A nanobody against a putative quinol monooxygenase

The target was a putative quinol monooxygenase from Cyanophyceae, possibly one domain of the full protein. The site lay where a largely hydrophobic helical surface met a beta strand and the loop leading into it.

Target sequence: MTVPTMHVVARIVAQAGCEEALRSALLALVEQTRQEPGCIRYDLFQNPADSTEFVTMEEWQDEAAIATHLAGEAVQSALAKCAPLLAKSPEIISYVKISA

Starting nanobody: QVQLQESGGGLVQPGGSLRLSCAASGLTSILDVTGWFRQAPGKEREFVAMISRLLGTTDYADSVKGRFTISRDNGKNTVYLQMDSLKPEDTAVYYCAAATRFSFDSPPEDFYDSWGQGTQVTVSS

The predicted pose of the binder on its target:
Amino acid sequence: MTVPTMHVVARIVAQAGCEEALRSALLALVEQTRQEPGCIRYDLFQNPADSTEFVTMEEWQDEAAIATHLAGEAVQSALAKCAPLLAKSPEIISYVKISA
Amino acid sequence: QVQLQESGGGLVQPGGSLRLSCAASGLTSILDVTGWFRQAPGKEREFVAMISRLLGTTDYADSVKGRFTISRDNGKNTVYLQMDSLKPEDTAVYYCAAATRFSFDSPPEDFYDSWGQGTQVTVSS
């Protein structure tokens, strides 16, 4: 019996005027993240009504994959580059899939 | 639903130590964050310390750094605040708070979704 995959949503909000810079940094992170072992899905979205708001929708093989990702160099490098662009720290939430 | 229960408060002389415990139920996200806040009479509630479950990341208010240590016992789903070298200005009601979401740094008070009822710590000679 397999361990259920983990679903994660991250909300990232740019300071006003920093939207395009943040978008570029996040797209680069998406490409690196999709190559990580245990990354099943990693998609980036932007709110059409609020261009400062971005969301990732993610699926990971297990808790270890999420921990490796969040502690990993790609995320840490992205945080260092994006910190002056953010209105607030990213918020990262796990969810349980309840549909088939 | 998340429920938090603080314990370990009390009366202590300056220079003394206390350990606060925050027992959680219903806190099941591996991404959760637990923090301690305090409120002295007539003052706004202020951040004290936080710890994340997944990475074990901790942070402290400057006023308590080096004197307070936050830790977690995942087997008991309990977070502790070890308070050493206590000063009269540490007198406050201490609140445990939790969120079922992760942050890399010390998030603001409104980040936390669940709060305990508080435990009194009094430091006086």

Numbering runs sequentially along each chain, without an antibody scheme. Nothing was measured in a lab: structures and outcomes alike came from computer prediction.

The binder began by reaching the site with all three binding loops. Ser29, Ile30 and Leu31 in CDR1 met the target's strand at Ile92 to Ser94 and its helical Glu63. Leu54 and Leu55 in CDR2 lay against the helix, and CDR3, from Arg101 to Asp105, spanned helix, loop and strand. Every substitution below was made in the binder and compared with the parent, the best design up to that point.

Trial 1 made Leu31Tyr and Phe102Met, and predicted binding worsened greatly. Leu31 had packed against target Ile92, Ile93 and Ser94. Phe102 had lain on target Leu70 and Ile92, also making a backbone-to-backbone hydrogen bond with Ile92. The variant could not be placed reliably, so crowding by tyrosine and loss of the flat phenyl ring were only possible explanations.

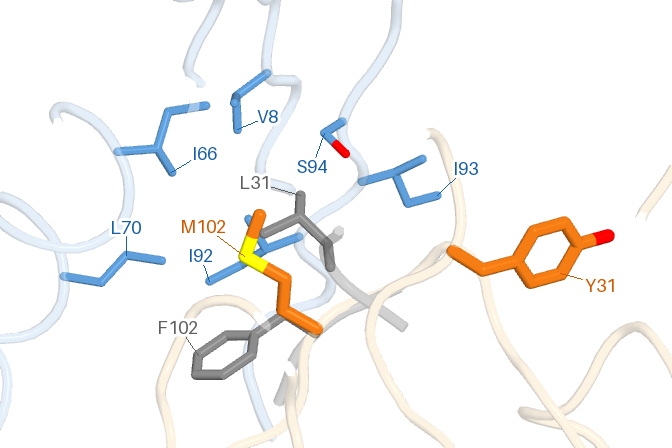
Leu31Tyr and Phe102Met near target Leu70, Ile92 and Ser94, with old side chains gray, new ones orange and target residues blue. Here and below, any dashes link polar atoms that lie close in one sampled model; only those that persist from model to model count as bonds in the text.

In trial 2, Phe102Ile with Asp105Lys was predicted to make binding much weaker. No trustworthy arrangement emerged. Isoleucine kept position 102 hydrophobic but shortened its reach, while lysine reversed the charge of a residue that had hydrogen-bonded to target Ser89.

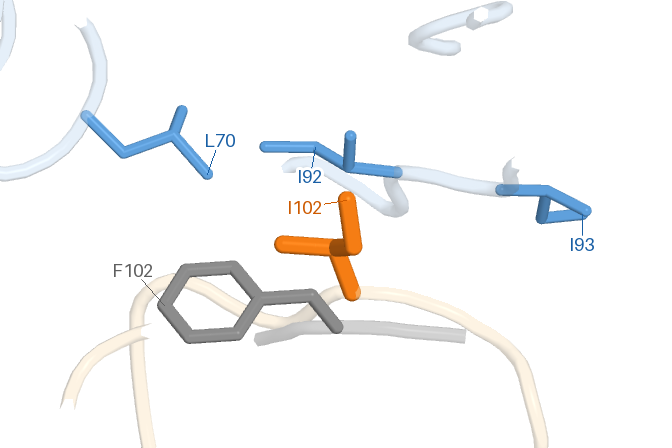
Phe102Ile overlaid on the parent's pose, beside target Leu70, Ile92 and Ile93.

For trial 3, Phe102Ala and Phe111Tyr, the model suggested lower affinity than before. Phe111 in CDR3 had only grazed target Glu91, making removal of the ring at 102 the likelier cause, although the docking was too uncertain to tell.

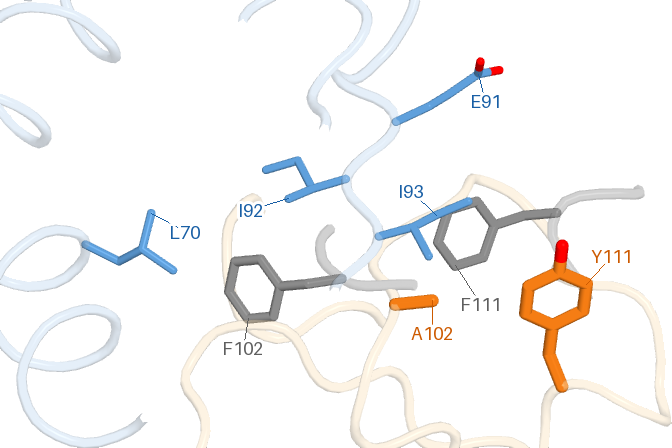
Phe102Ala and Phe111Tyr with target Leu70, Glu91 and Ile92.

When Ile30Pro and Phe104Gly were made in trial 4, computed affinity fell sharply. Ile30 had rested on target Glu63, and Phe104 among target Leu70, Val75, Leu79 and Ile92. The new complex was ill defined, but glycine would leave that hydrophobic patch uncovered, and proline might distort CDR1.

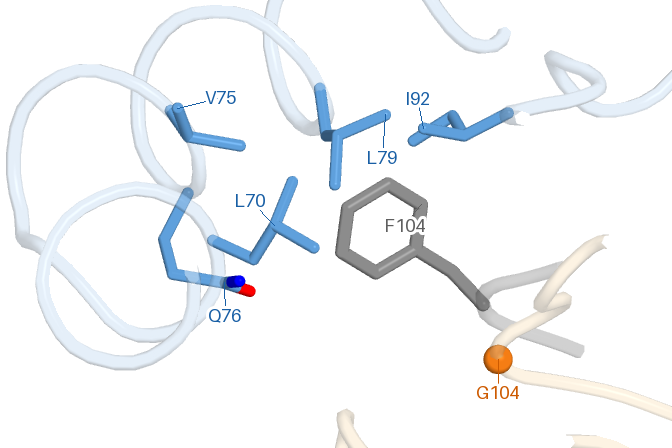
Phe104Gly overlaid on the parent's pose, among target Leu70, Val75, Leu79 and Ile92.

The trial 5 variant, Leu31Thr with Phe104Met, gave a predicted loss of affinity. Its position on the target was unresolved. Threonine offered less nonpolar surface to the strand, and flexible methionine may have filled the hydrophobic patch less well than a rigid ring.

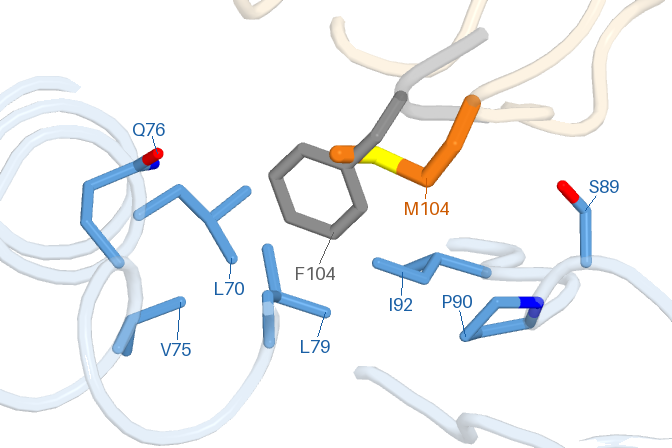
Phe104Met with target Leu70, Val75, Leu79 and Ile92.

Trial 6, Arg101Leu with Ser103Asn, amounted to a predicted setback. Arg101 had formed a salt bridge with target Glu91 and packed on Ile93. Leucine touched both but had no charge to offer the glutamate, a plausible cost. Position 103 remained marginal, with serine brushing target Ser89 and Pro90 and asparagine only Ser89.

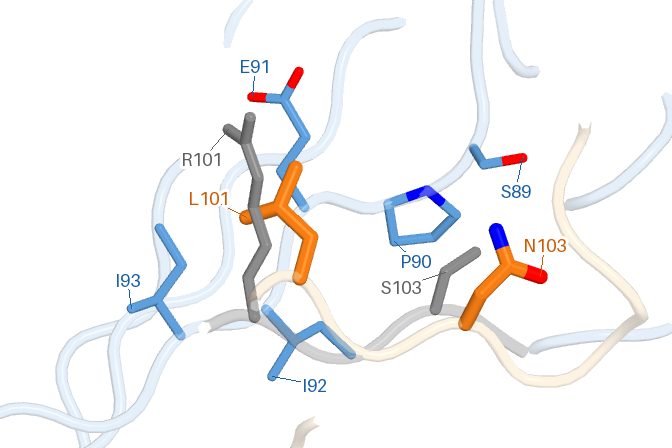
Arg101Leu and Ser103Asn beside target Ser89, Pro90, Glu91 and Ile93.

Trial 7 introduced Phe102Tyr and Phe104His, and the computed verdict was worse binding, with no dependable pose. Both replacements were aromatic, but they brought polar atoms to positions facing the target's leucines and Ile92. Burying such atoms without hydrogen-bond partners is generally costly. The starting design was still the parent.

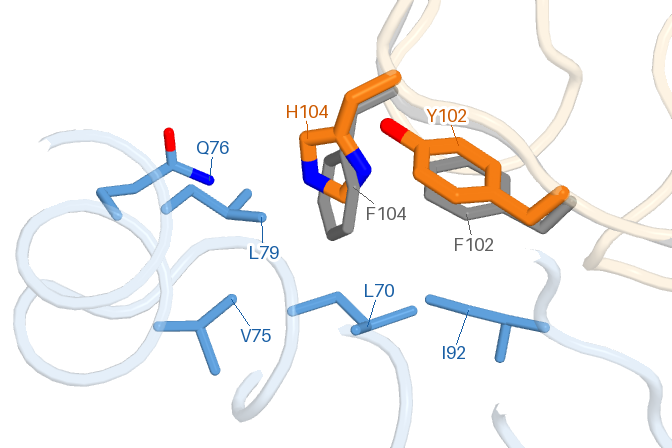
Phe102Tyr and Phe104His with target Leu70, Val75, Leu79 and Ile92.

In trial 8, Leu55Ile with Ser103Thr was predicted to make binding stronger. Leu55 had touched target Ala71, whereas isoleucine packed on Ala67 and Leu70. Thr103 turned a glancing contact into packing on target Ser89 and a hydrogen bond to the backbone of Pro90. Either could have supplied the gain, and both were carried into the new parent.

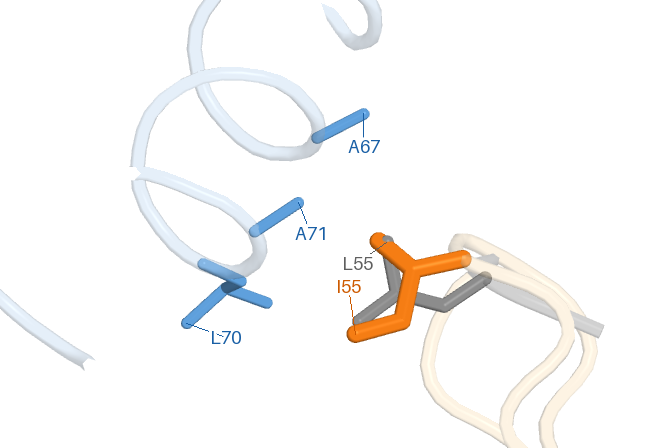
Leu55Ile against target Ala67, Leu70 and Ala71.

For trial 9, Ser29His and Arg101Leu, the model left affinity below the parent's. Ser29 had hydrogen-bonded to target Ser94, but histidine found no lasting contact. Leu101 kept target Ile93 and gave up the Glu91 salt bridge, and the bond from Thr103 to target Pro90 also vanished. These losses suggested that polar pairings along the strand and loop mattered.

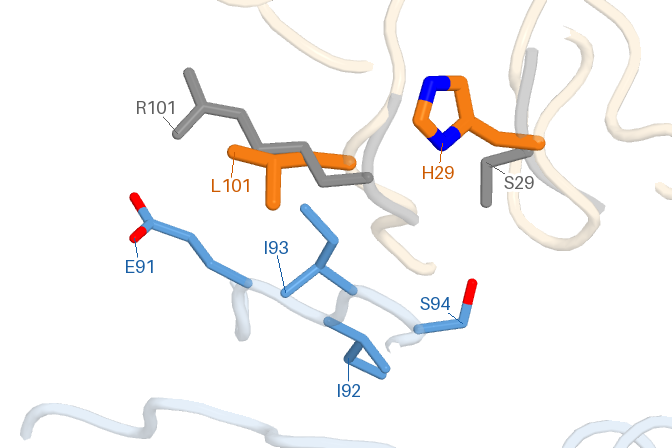
Ser29His and Arg101Leu along target Glu91 to Ser94.

With Phe102Pro and Thr103Val in trial 10, predicted affinity dropped steeply, and no convincing complex formed. Proline lacks both the phenyl ring and a backbone NH, so it could have disrupted packing and backbone pairing with target Ile92. Valine resembles threonine in shape but has no hydroxyl for hydrogen bonding.

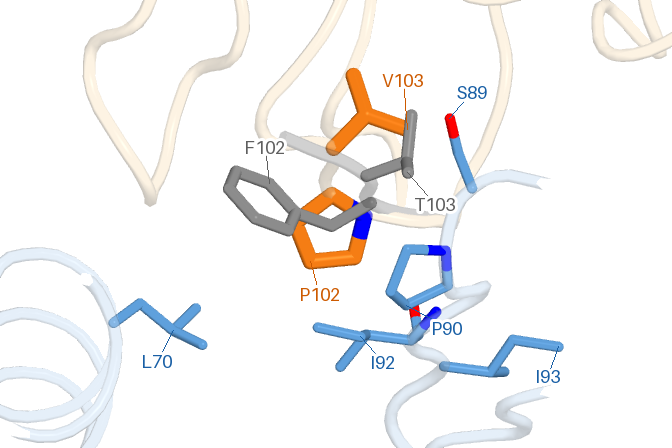
Phe102Pro and Thr103Val overlaid on the parent's pose, near target Leu70, Pro90 and Ile92.

The trial 11 variant, Ile55Ala with Phe104Asn, showed a large computed loss. The model could not settle on a placement. Both substitutions removed hydrophobic bulk from around target Leu70, and asparagine would present a polar amide to Val75 and Leu79.

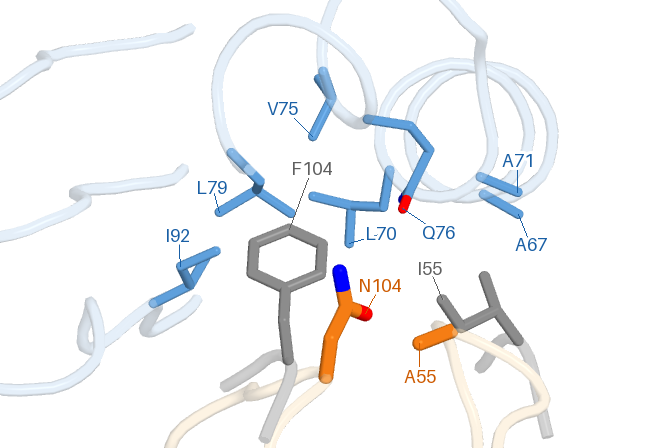
Ile55Ala and Phe104Asn overlaid on the parent's pose, near target Ala67, Leu70, Val75 and Leu79.

Trial 12, Ile30Ser with Arg101Lys, was a predicted improvement. In the parent, Ile30 had packed on target Met6 and Glu63. Serine gave up Met6 but added a hydrogen bond to Glu63, and a hydroxyl plausibly suited that carboxylate better than a hydrocarbon did. Lysine preserved the salt bridge and packed on both target Glu91 and Ile93. The pair, whose effects were not separated, passed into the next parent.

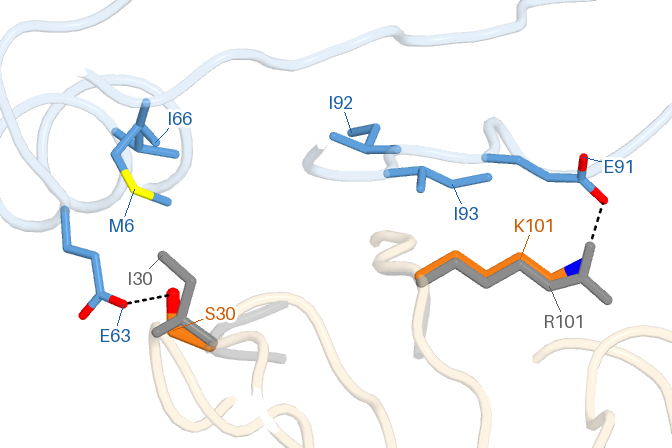
Ile30Ser and Arg101Lys with target Met6, Glu63, Glu91 and Ile93.

Trial 13 made Leu54Ile and Ile55Leu, and predicted binding improved. Leu54 had by then been touching target Ile66 and Ala67, whereas isoleucine lay across Glu63, Ala67 and Leu70, on successive helical turns. The restored Leu55 kept the contacts with Ala67 and Leu70. The fit of the two neighbors together may have mattered more than either identity, and this variant became the parent.

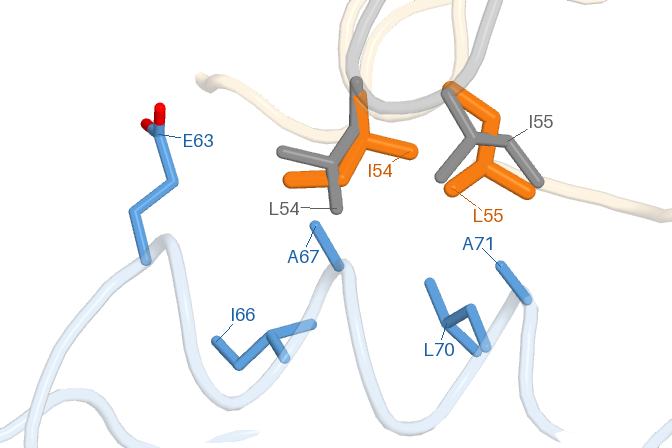
Leu54Ile and Ile55Leu along target Glu63, Ala67 and Leu70.

In trial 14, Ile54His with Phe111Trp was expected to make binding far weaker. The binder's placement became uncertain. A polar ring may have fitted the helix poorly, while tryptophan added bulk where Phe111 had only skimmed target Pro90 and Glu91.

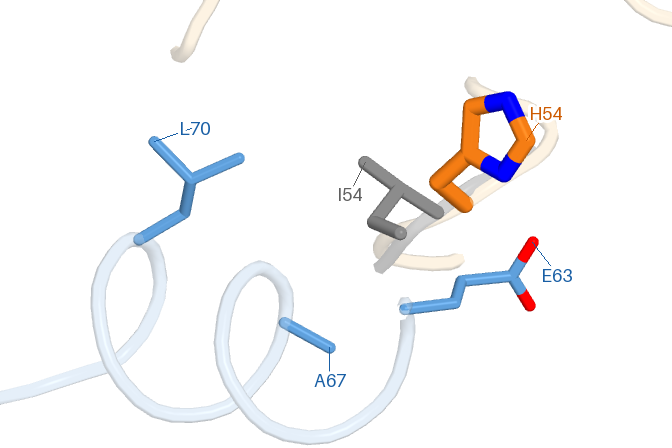
Ile54His overlaid on the parent's pose, beside target Glu63, Ala67 and Leu70.

For trial 15, Leu31Phe and Phe104Met, the model put affinity much lower than before and offered no firm geometry. The parent's Leu31 touched target Val8 as well as Ile92 to Ser94, a space that may have been too snug for a ring. Methionine again removed the ring facing target Val75 and Leu79.

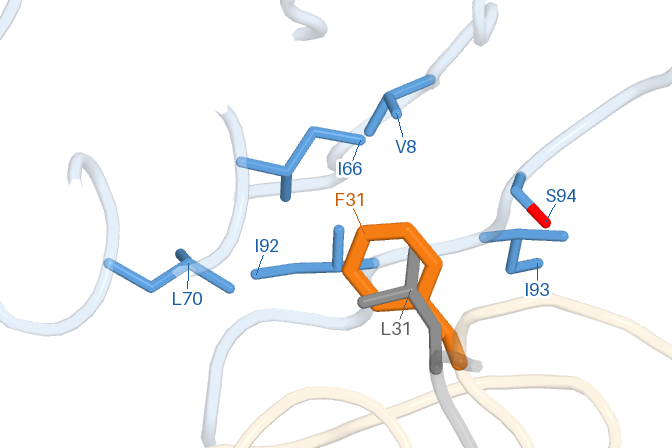
Leu31Phe with target Val8, Ile92, Ile93 and Ser94.

When Ser52Asn and Pro107Arg were made in trial 16, computed affinity fell a long way. Neither original residue had held a steady contact. Asn52 in CDR2 now hydrogen-bonded to target Thr68, and Arg107 in CDR3 packed on target Ser89. However, the binder shifted, Ser29 lost its bond to target Ser94, and Ser30 lost its hold on Glu63. The new contacts apparently did not repay the loss of established ones.

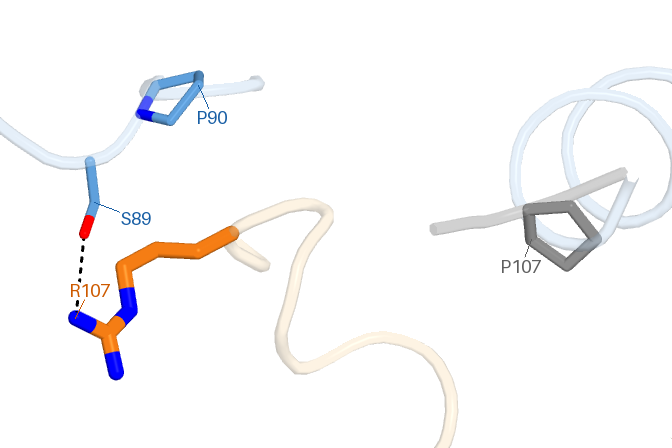
Pro107Arg near target Ser89 and Pro90, with the parent laid onto the new pose.

The trial 17 variant, Leu55Phe with Pro108Thr, brought a large predicted loss. Phenylalanine kept target Ala67 and Leu70 and added Ala71, but neighboring Ile54 came away from target Glu63 and Leu70, perhaps displaced by the ring. Position 108 had no steady contact before or after, though removing its proline could have loosened CDR3.

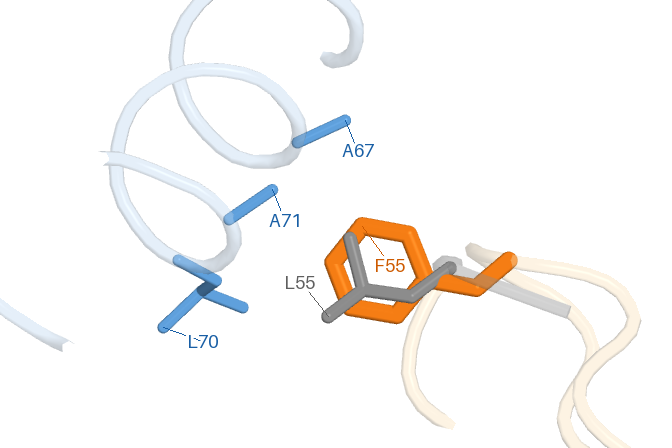
Leu55Phe against target Ala67, Leu70 and Ala71.

Trial 18, Leu31Phe with Phe111Ile, was a major predicted setback, leaving no credible pose to inspect. Crowding near target Val8 and Ile92 was again plausible. Phe111 had little contact with the target, but it might have supported its own loop.

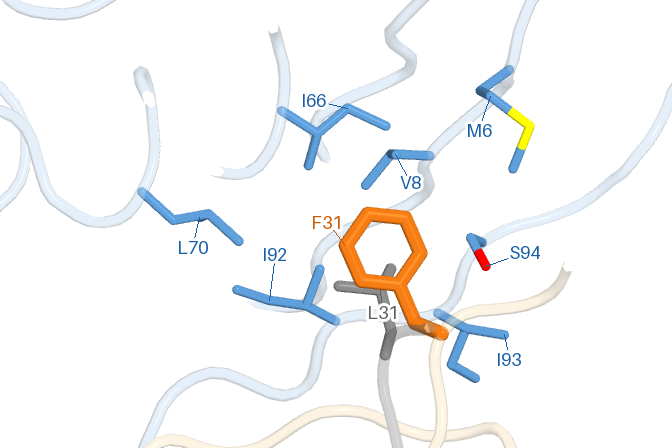
Leu31Phe among target Met6, Val8, Ile92 and Ser94.

Trial 19 made Leu31Trp and Ile54Tyr, and predicted binding worsened greatly. Large rings replaced compact side chains against both the target's strand and its helix. They may not have fitted, but the modelled complex was too uncertain to show this.

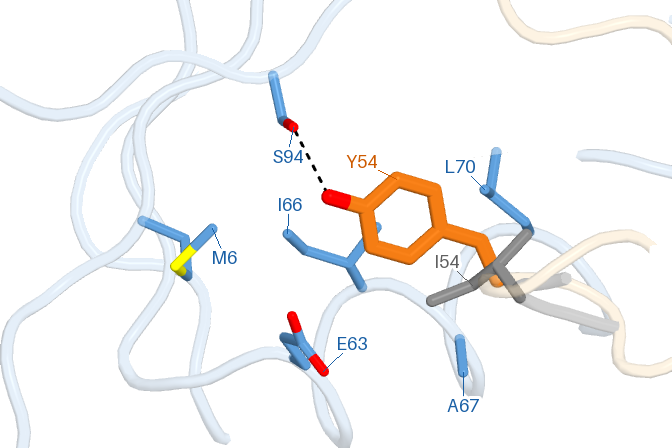
Ile54Tyr near target Glu63, Ala67 and Leu70.

The best design overall came from trial 13. It differed from the start by Ile30Ser, Leu54Ile, Arg101Lys and Ser103Thr, with position 55 back at leucine. It was predicted to bind far better than the start, with moderate confidence in its interface.

Final nanobody: QVQLQESGGGLVQPGGSLRLSCAASGLTSSLDVTGWFRQAPGKEREFVAMISRILGTTDYADSVKGRFTISRDNGKNTVYLQMDSLKPEDTAVYYCAAATKFTFDSPPEDFYDSWGQGTQVTVSS

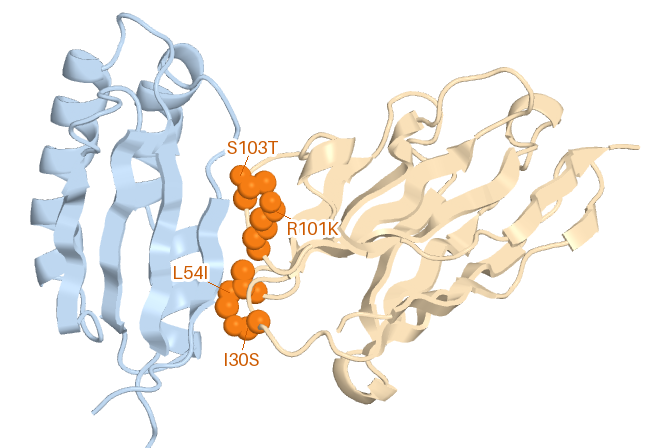
The final complex, with the target pale blue, the binder pale orange and side chains that differ from the start as orange spheres.

The predictions favored a hydrophobic center on the binder: Phe102 against target Leu70 and Ile92, its backbone paired with Ile92, and Phe104 in the patch those residues formed with Val75 and Leu79. Beside these they favored medium aliphatic side chains, with Leu31 on the strand and Ile54 and Leu55 on the helix. Around that center they favored matched polar groups: Ser29 for target Ser94, Ser30 for Glu63, a positive charge at 101 for Glu91, and Thr103 for the Pro90 backbone.

Because substitutions always came in pairs, these preferences remained inferences. The predictions argued against replacing either central phenylalanine, putting rings at 31, 54 or 55, shrinking 31 or 55, removing the charge at 101, and adding peripheral contacts at the expense of the CDR1 hydrogen bonds.